Biochemist: The target is a bacterial 1,4-alpha-glucan branching enzyme, possibly just one domain of it, and the binder is a nanobody.

Target sequence: MAEGKTTVDHDAIRKWVESRGGSPSRVKGTGGKSDAGLLRVDFGPAEEGLEKISWTEFFETFERNKLAFLYQDEDDSRFNKLIRRDGK

Starting nanobody: QLQLVESGGGLVQAGGSLRLSCTASGSAYDMGWFRQGPGKEREFVASIDYSNGRPYYVDSVKGRFTISRDNAKNTLYLQMNSLKSEDTAVYYCAATGDPYSNILDHWGKGTRVTVSS

Folding the sequences together gives this model.
């Protein structure tokens, strides 16, 4: 099992997700005027309750909410979570 | 409103064991443990998924730490065995407060673990 890592680097996040067949998404019905809603990463066929969004929309909301991406850097691990950069 | 309260920290000799608890006062979904050693950034230790109960561990604690959850008591546990001085840290419980959210938005105040040689 892999070491847990945290990053705010947009390219690193995109590459990690896409290399595993994932795409940026949101929970349906959670987006608003100023953000894309509850952010998710979706690794399968489009799941009921999730909507695909662009990486631009994902990272705009990611930065607005000052999030960081927690993941495992293993060949096939899909474990990920979002945390606040402040950590408090 | 979800609150998380950790307990079980203390002073222990290397090779010893401690069991940490985190009691949630409300609906907690995905839950996990993080730690922050002196002068270090907070790091991931272990988590457990709400939907399937699957645990995840950082490599440095595999085989020594076990995460578990008692849904009836709304309590998360971390059994820490074979403790090393490198495990000295404040341990924080974290959770998502919504079954659909992937953001660990809820944090306890921490419980201190000191491992002496």
């Amino acid at each position: 099992m892999a070491e847990g890592k945290t990053t705010v680097d947009h390219d690193a996040i995109r590459k990690w997700v896409e290399s595993r067949g994932g795409s940026p998404s949101r929970v349906k019905g959670t987006g608003g005027k100023s953000d894309a809603g509850l952010l998710r990463v979706d690794f399968g066929p489009a799941e009921e309750g999730l909507e695909k969004i662009s990486w631009t929309e994902f990272f705009e909301t990611f930065e607005r909410n000052k999030l960081a991406f927690l993941y495992q850097d293993e060949d096939d691990s899909r474990f990920n979570k979002l945390i606040r950069r402040d950590g408090k | 409103q979800l609150q998380l309260v950790e307990s079980g920290g203390g002073l222990v000799q290397a090779g010893g064991s401690l069991r940490l608890s985190c009691t949630a006062s409300g609906s907690a979904y995905d839950m996990g443990w993080f730690r922050q050693g002196p002068g270090k950034e907070r790091e991931f230790v272990a988590s457990i998924d709400y939907s399937n109960g699957r645990p995840y561990y950082v490599d440095s604690v595999k085989g020594r730490f076990t995460i578990s959850r008692d849904n009836a008591k709304n309590t998360l546990y971390l059994q820490m065995n074979s403790l090393k001085s490198e495990d000295t840290a404040v341990y924080y419980c974290a959770a998502t407060g919504d079954p659909y959210s992937n953001i660990l938005d809820h944090w306890g105040k921490g419980t201190r673990v000191t491992v002496s040689s």

Where is the site?

Structural biologist: It covers target strand residues including V27, R40, L70, Q72 and N80 to R84, plus loop residues such as G49, F79 and K88. Numbering is sequential along each chain, not an antibody scheme. All structures and binding effects here are computed, not measured.

Biochemist: With the starting design as the reference, do D30E and D105S together make the nanobody a weaker binder?

Structural biologist: Yes, it is predicted to be far weaker. D30, in CDR1, forms a salt bridge with target K81, and D105, in CDR3, forms one with target R84. The variant has no reliable pose, and the effects of its two replacements cannot be separated.

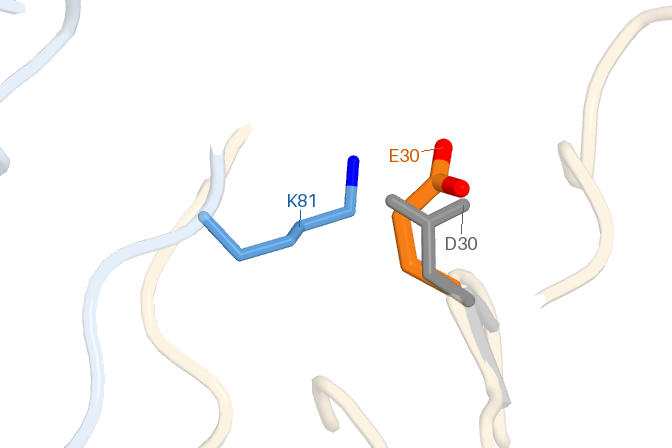
D30E beside target K81, with the old side chain gray, the new one orange and target residues blue. Dashes in these pictures mark polar contacts in a single prediction; the description keeps to bonds found in a majority of the models.

Biochemist: Is Y56I a gain-of-affinity replacement?

Structural biologist: No, it reduces predicted affinity. Y56, at the end of CDR2, rests against target Q72 and F79. The isoleucine variant cannot be placed with confidence, but a short branched chain may cover that surface less well than a flat ring.

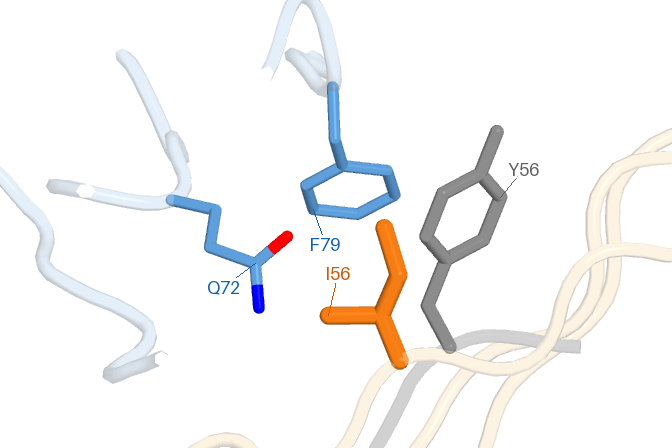
Y56I with target Q72 and F79.

Biochemist: What's the effect of D30T on binding?

Structural biologist: Negative, by prediction. Threonine lacks the charge that pairs D30 with target K81. That is a plausible cause, although the variant's own geometry is uncertain.

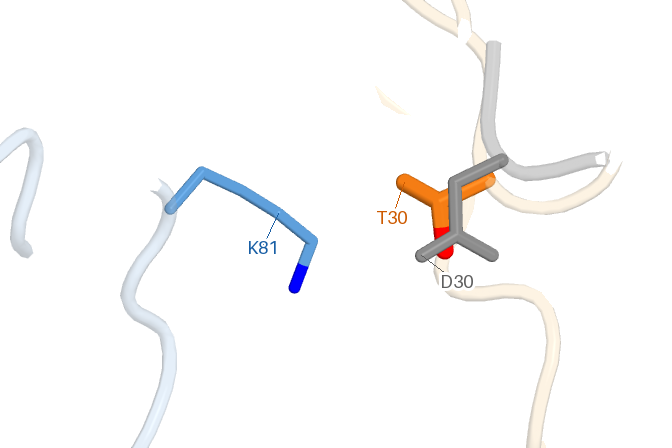
D30T next to target K81.

Biochemist: Does D30K strengthen or weaken the complex?

Structural biologist: It greatly weakens the modelled complex. No dependable pose emerges, but lysine would bring a positive charge toward target K81. Repulsion on top of a lost salt bridge could explain why it fares worse than neutral threonine.

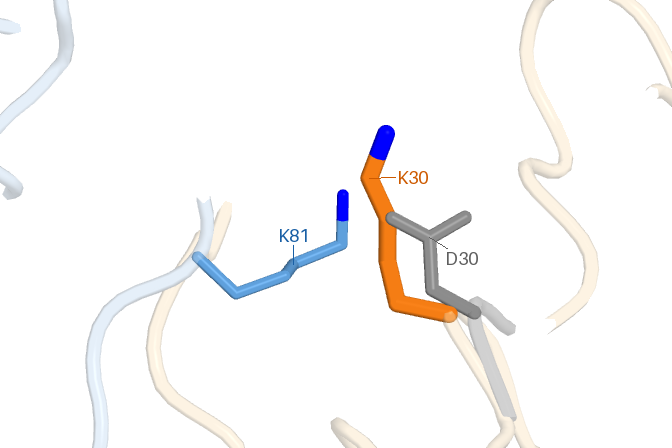
D30K near target K81, with the variant laid onto the earlier design's pose.

Biochemist: Do Y56L and I103V together make it a weaker binder?

Structural biologist: Yes, weaker in the prediction. The pair removes the ring lying against target Q72 and F79 and shortens a CDR3 side chain that touches target L67 and L82. Either could cost hydrophobic contact, but the bound arrangement is unresolved.

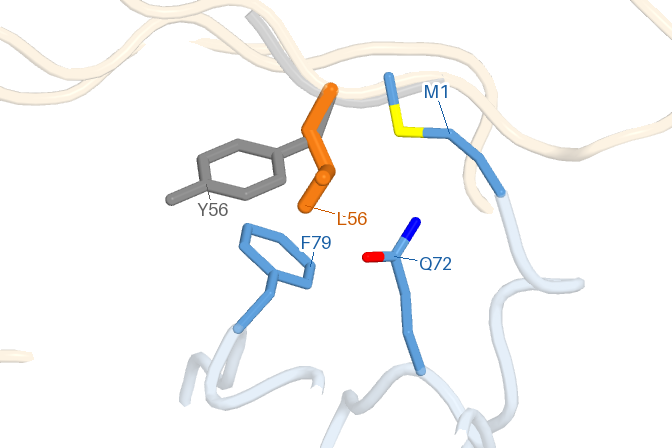
Y56L laid onto the earlier design's pose, with target M1, Q72 and F79.

Biochemist: Does Y100L bring a gain in affinity?

Structural biologist: Yes, predicted affinity improves, and this variant becomes the reference. At this CDR3 position, both residues touch target V27 and make a backbone hydrogen bond to target R40. Leucine may fit more comfortably beside the valine, though the unchanged contacts don't explain the gain.

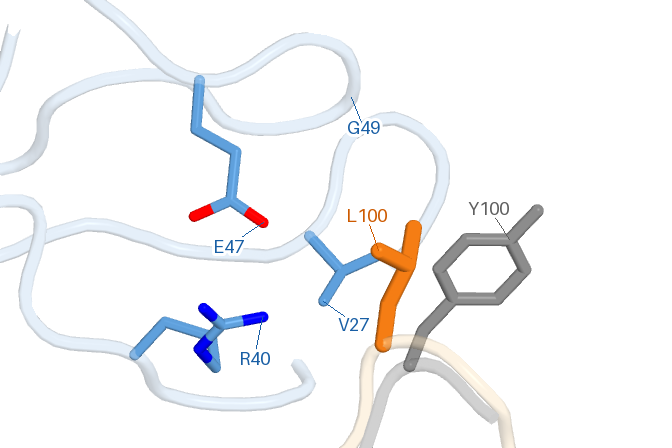
Y100L among target V27, R40, E47 and G49.

Biochemist: On that reference, what's the effect of Y56L alone?

Structural biologist: Strongly negative, as computed. Tyrosine here contacts only target F79, while leucine also reaches target A2, E3, G4 and Q72. However, binder D59 loses its hydrogen bond to the target A2 backbone, and binder W107 leaves target K88. The extra neighbours may reflect a shifted interface rather than a better fit.

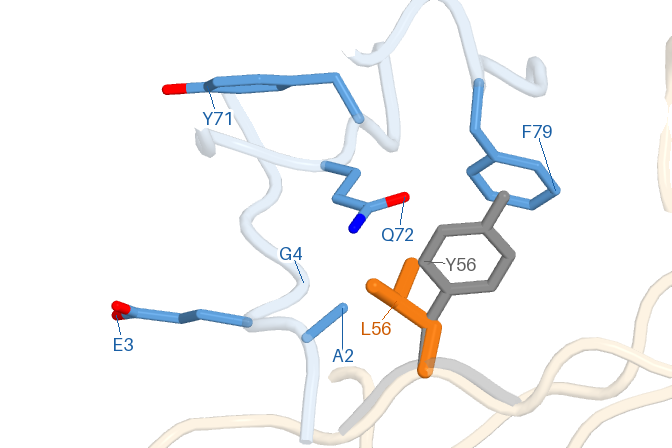
Y56L with target A2, E3, G4, Q72 and F79, the old binder laid onto the new pose.

Biochemist: Does N102Y strengthen or weaken the complex?

Structural biologist: It is predicted to weaken it severely. N102, in CDR3, lies against target R40 and K81, hydrogen-bonds to target N80 and K81, and pairs its backbone with that of target L82. The variant has no trustworthy pose; a bulky ring probably cannot fit this polar niche.

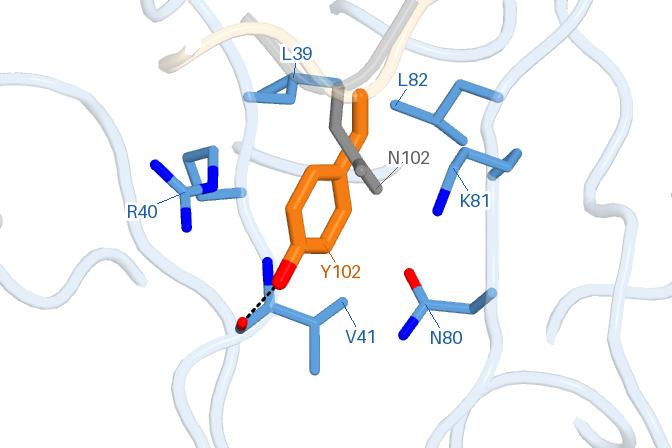
N102Y among target R40, N80, K81 and L82.

Biochemist: With L100 in place, does Y56I make it a weaker binder?

Structural biologist: Yes, computed binding is weaker here too. Isoleucine keeps the contact with target F79, but binder D59 loses its hydrogen bond to the target A2 backbone, as it does with leucine. Tyrosine may help position this edge of the interface.

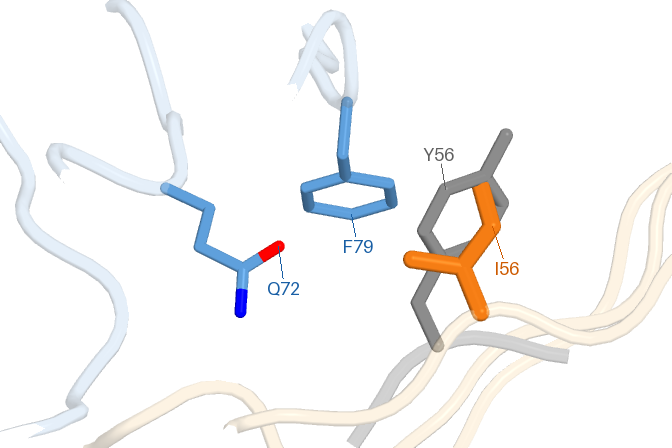
Y56I beside target Q72 and F79.

Biochemist: Is N102D a gain-of-affinity replacement?

Structural biologist: No, predicted affinity falls sharply. Aspartate keeps the backbone pairing with target L82 and gains salt bridges with target R40 and K81, but loses asparagine's hydrogen bonds to target N80 and K81. A carboxylate cannot donate a hydrogen bond and is costly to bury, which may outweigh the attraction.

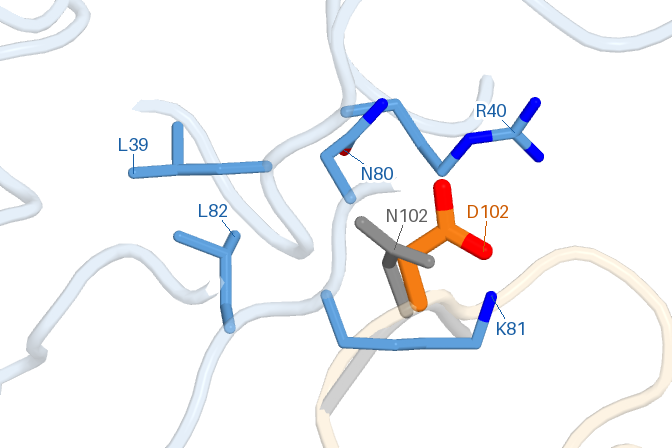
N102D with target R40, N80, K81 and L82.

Biochemist: And the effect of N102Q?

Structural biologist: Negative, by a wide predicted margin. Glutamine keeps the amide but adds a methylene, and the variant cannot be positioned reliably. I infer that the niche between target R40, N80 and K81 needs asparagine's length as well as its chemistry.

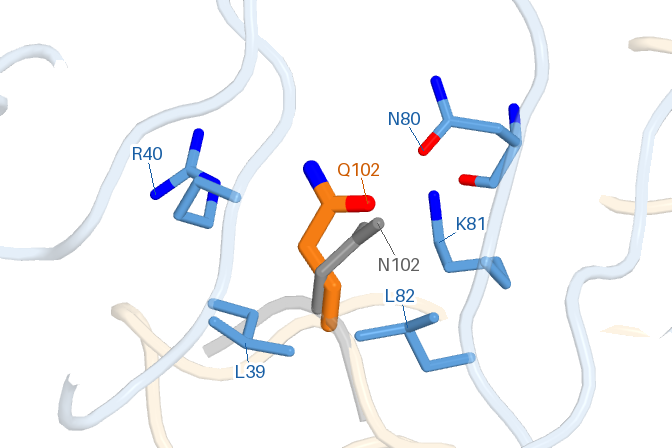
N102Q beside target R40, N80, K81 and L82.

Biochemist: Do D98G and L104I together strengthen or weaken the complex?

Structural biologist: They strengthen the modelled complex, and both CDR3 replacements join the reference. Position 98 has no consistent target contact either way. Isoleucine, like leucine, touches target K81 and I83 and pairs backbones with target L82. Elsewhere, binder L100 gains contact with target G49, while binder D105 loses its bridge to target R84. Glycine might relax the loop, or beta-branched isoleucine might favor an extended backbone, but neither can be credited alone.

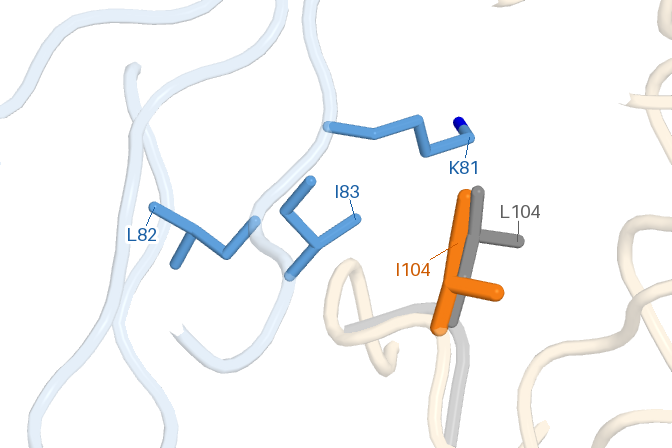
L104I against target K81, L82 and I83.

Biochemist: Do Y56D and L100W make it a weaker binder?

Structural biologist: Yes, much weaker by prediction. Aspartate still meets target F79, offering a charge to a nonpolar ring. Tryptophan keeps target V27 but loses target G49 and the backbone bond to target R40. Binder I103 gains target L67, yet binder D59 and N102 lose hydrogen bonds to target A2 and N80, respectively. Either replacement could be responsible.

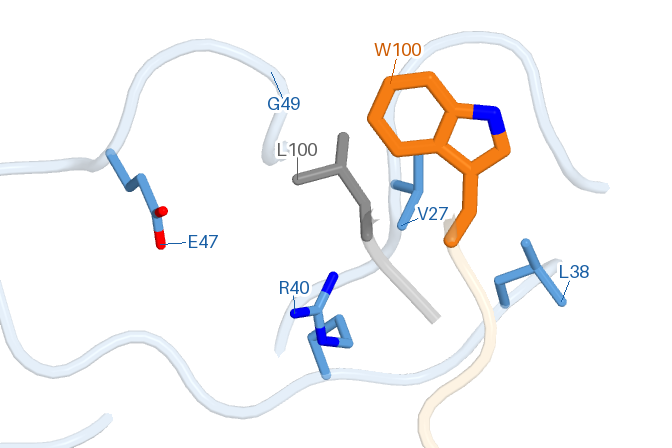
L100W among target V27, R40, E47 and G49.

Biochemist: Is I103L a gain-of-affinity replacement?

Structural biologist: Yes, computed affinity improves, so L103 enters the reference. Isoleucine touches only target L82, whereas leucine reaches target I83 too. Moving the branch one carbon outward seems to spread the same hydrophobic volume better along the strand.

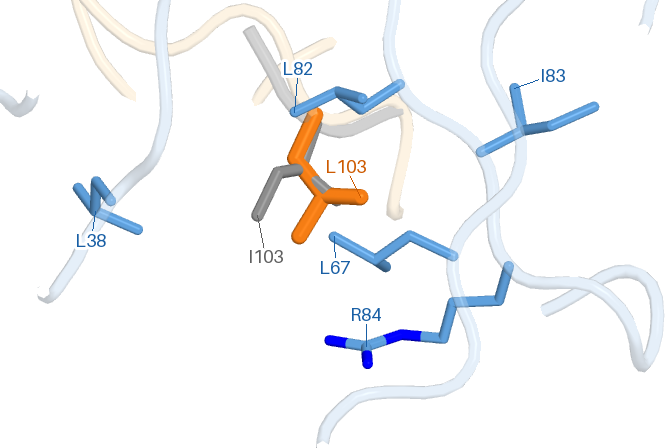
I103L with target L67, L82, I83 and R84.

Biochemist: What's the effect of I104P with D105R?

Structural biologist: Very negative, in the prediction, with no settled pose. I104 pairs its backbone with target L82, and proline, which lacks an amide hydrogen, tends to disrupt such pairing. D105 only grazes target K88, where arginine would add a like charge. Their shares of the loss are unknown.

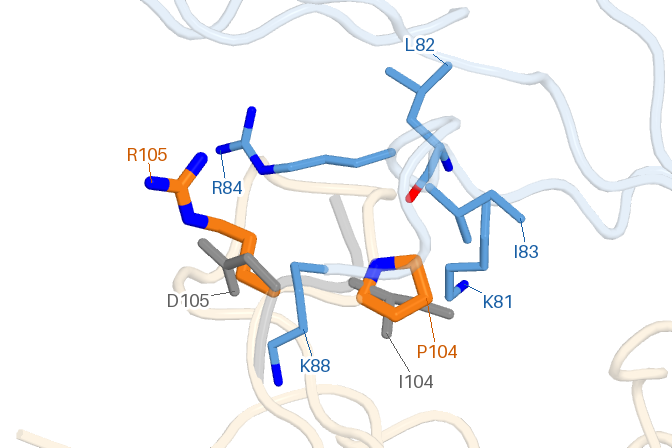
I104P and D105R laid onto the earlier design's pose, with target K81 to R84 and K88.

Biochemist: Does going back with L100Y strengthen or weaken the complex?

Structural biologist: It weakens it, as modelled. Tyrosine retains target V27 and the backbone bond to target R40 but loses target G49. Although binder N102 gains a hydrogen bond to target K81, leucine is preferred in this background too, perhaps for its shape.

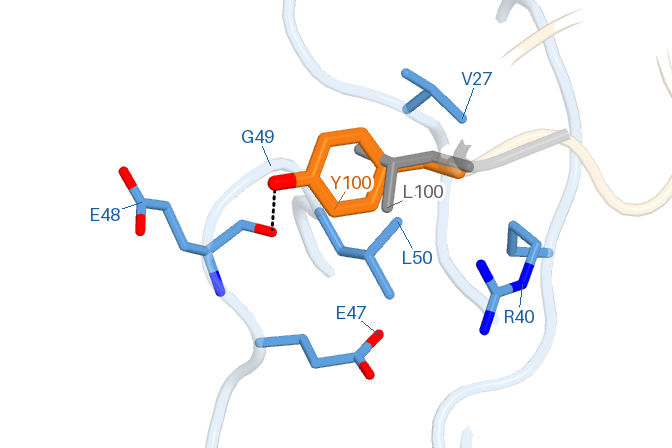
L100Y near target V27, R40 and E47 to L50.

Biochemist: Does D105S alone make it a weaker binder?

Structural biologist: No, predicted binding is about unchanged, and the reference keeps D105. Serine gives up a marginal contact with target K88, and binder N102 loses a hydrogen bond to the target N80 backbone. With the bridge to target R84 already absent, the aspartate probably contributes little.

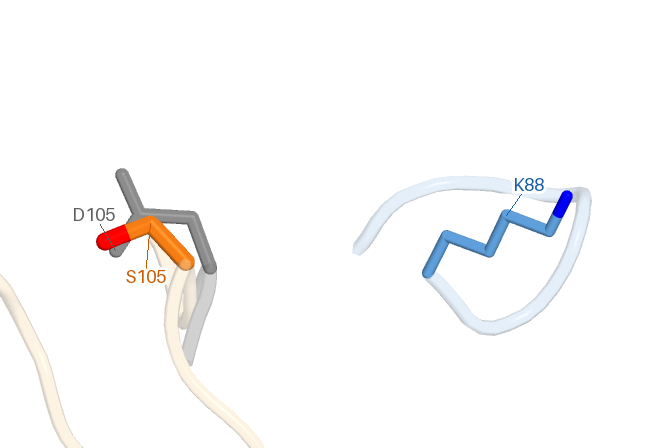
D105S beside target K88.

Biochemist: Do D30T and L100I together bring a gain in affinity?

Structural biologist: No, expected affinity drops. Isoleucine preserves leucine's contacts with target V27, R40 and G49. Threonine loses the salt bridge and only brushes target K81, which binder D49 now pairs with. The decline matches D30T alone, though isoleucine may contribute.

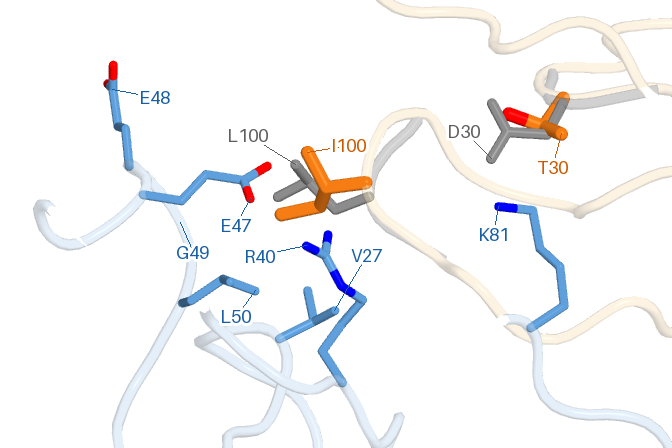
L100I and D30T with target V27, R40, G49 and K81.

Biochemist: Which design ranks highest overall?

Structural biologist: The one carrying D98G, Y100L, I103L and L104I. It is predicted to bind far better than the start, with a confidently modelled interface.

Its sequence: QLQLVESGGGLVQAGGSLRLSCTASGSAYDMGWFRQGPGKEREFVASIDYSNGRPYYVDSVKGRFTISRDNAKNTLYLQMNSLKSEDTAVYYCAATGGPLSNLIDHWGKGTRVTVSS

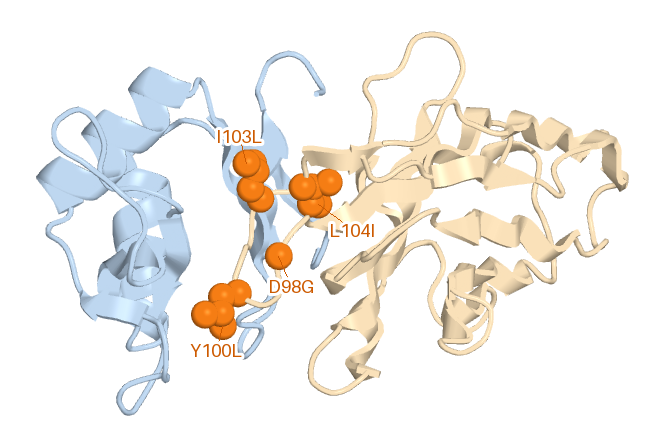
The final complex, with the target pale blue, the binder pale orange and side chains that differ from the start as orange spheres.

Biochemist: So what does this target want from a binder?

Structural biologist: The predictions favor a CDR3 that pairs backbones with target L82 through binder positions 102 and 104. They prefer the short neutral amide of N102 by target N80, leucine at 100 against target V27 and G49, and leucine at 103 over target L82 and I83. Binder I104 is favored in combination with G98. Outside that loop, they favor aspartate at 30 for target K81 and tyrosine at 56 for target F79, while binder position 105 tolerates serine in the final background.

On the binder, they disfavor removing or reversing the charge at 30, aliphatic replacements at 56, tyrosine at 100, and larger or charged residues at 102. Proline at 104 is probably best avoided too, though it appears only in a pair.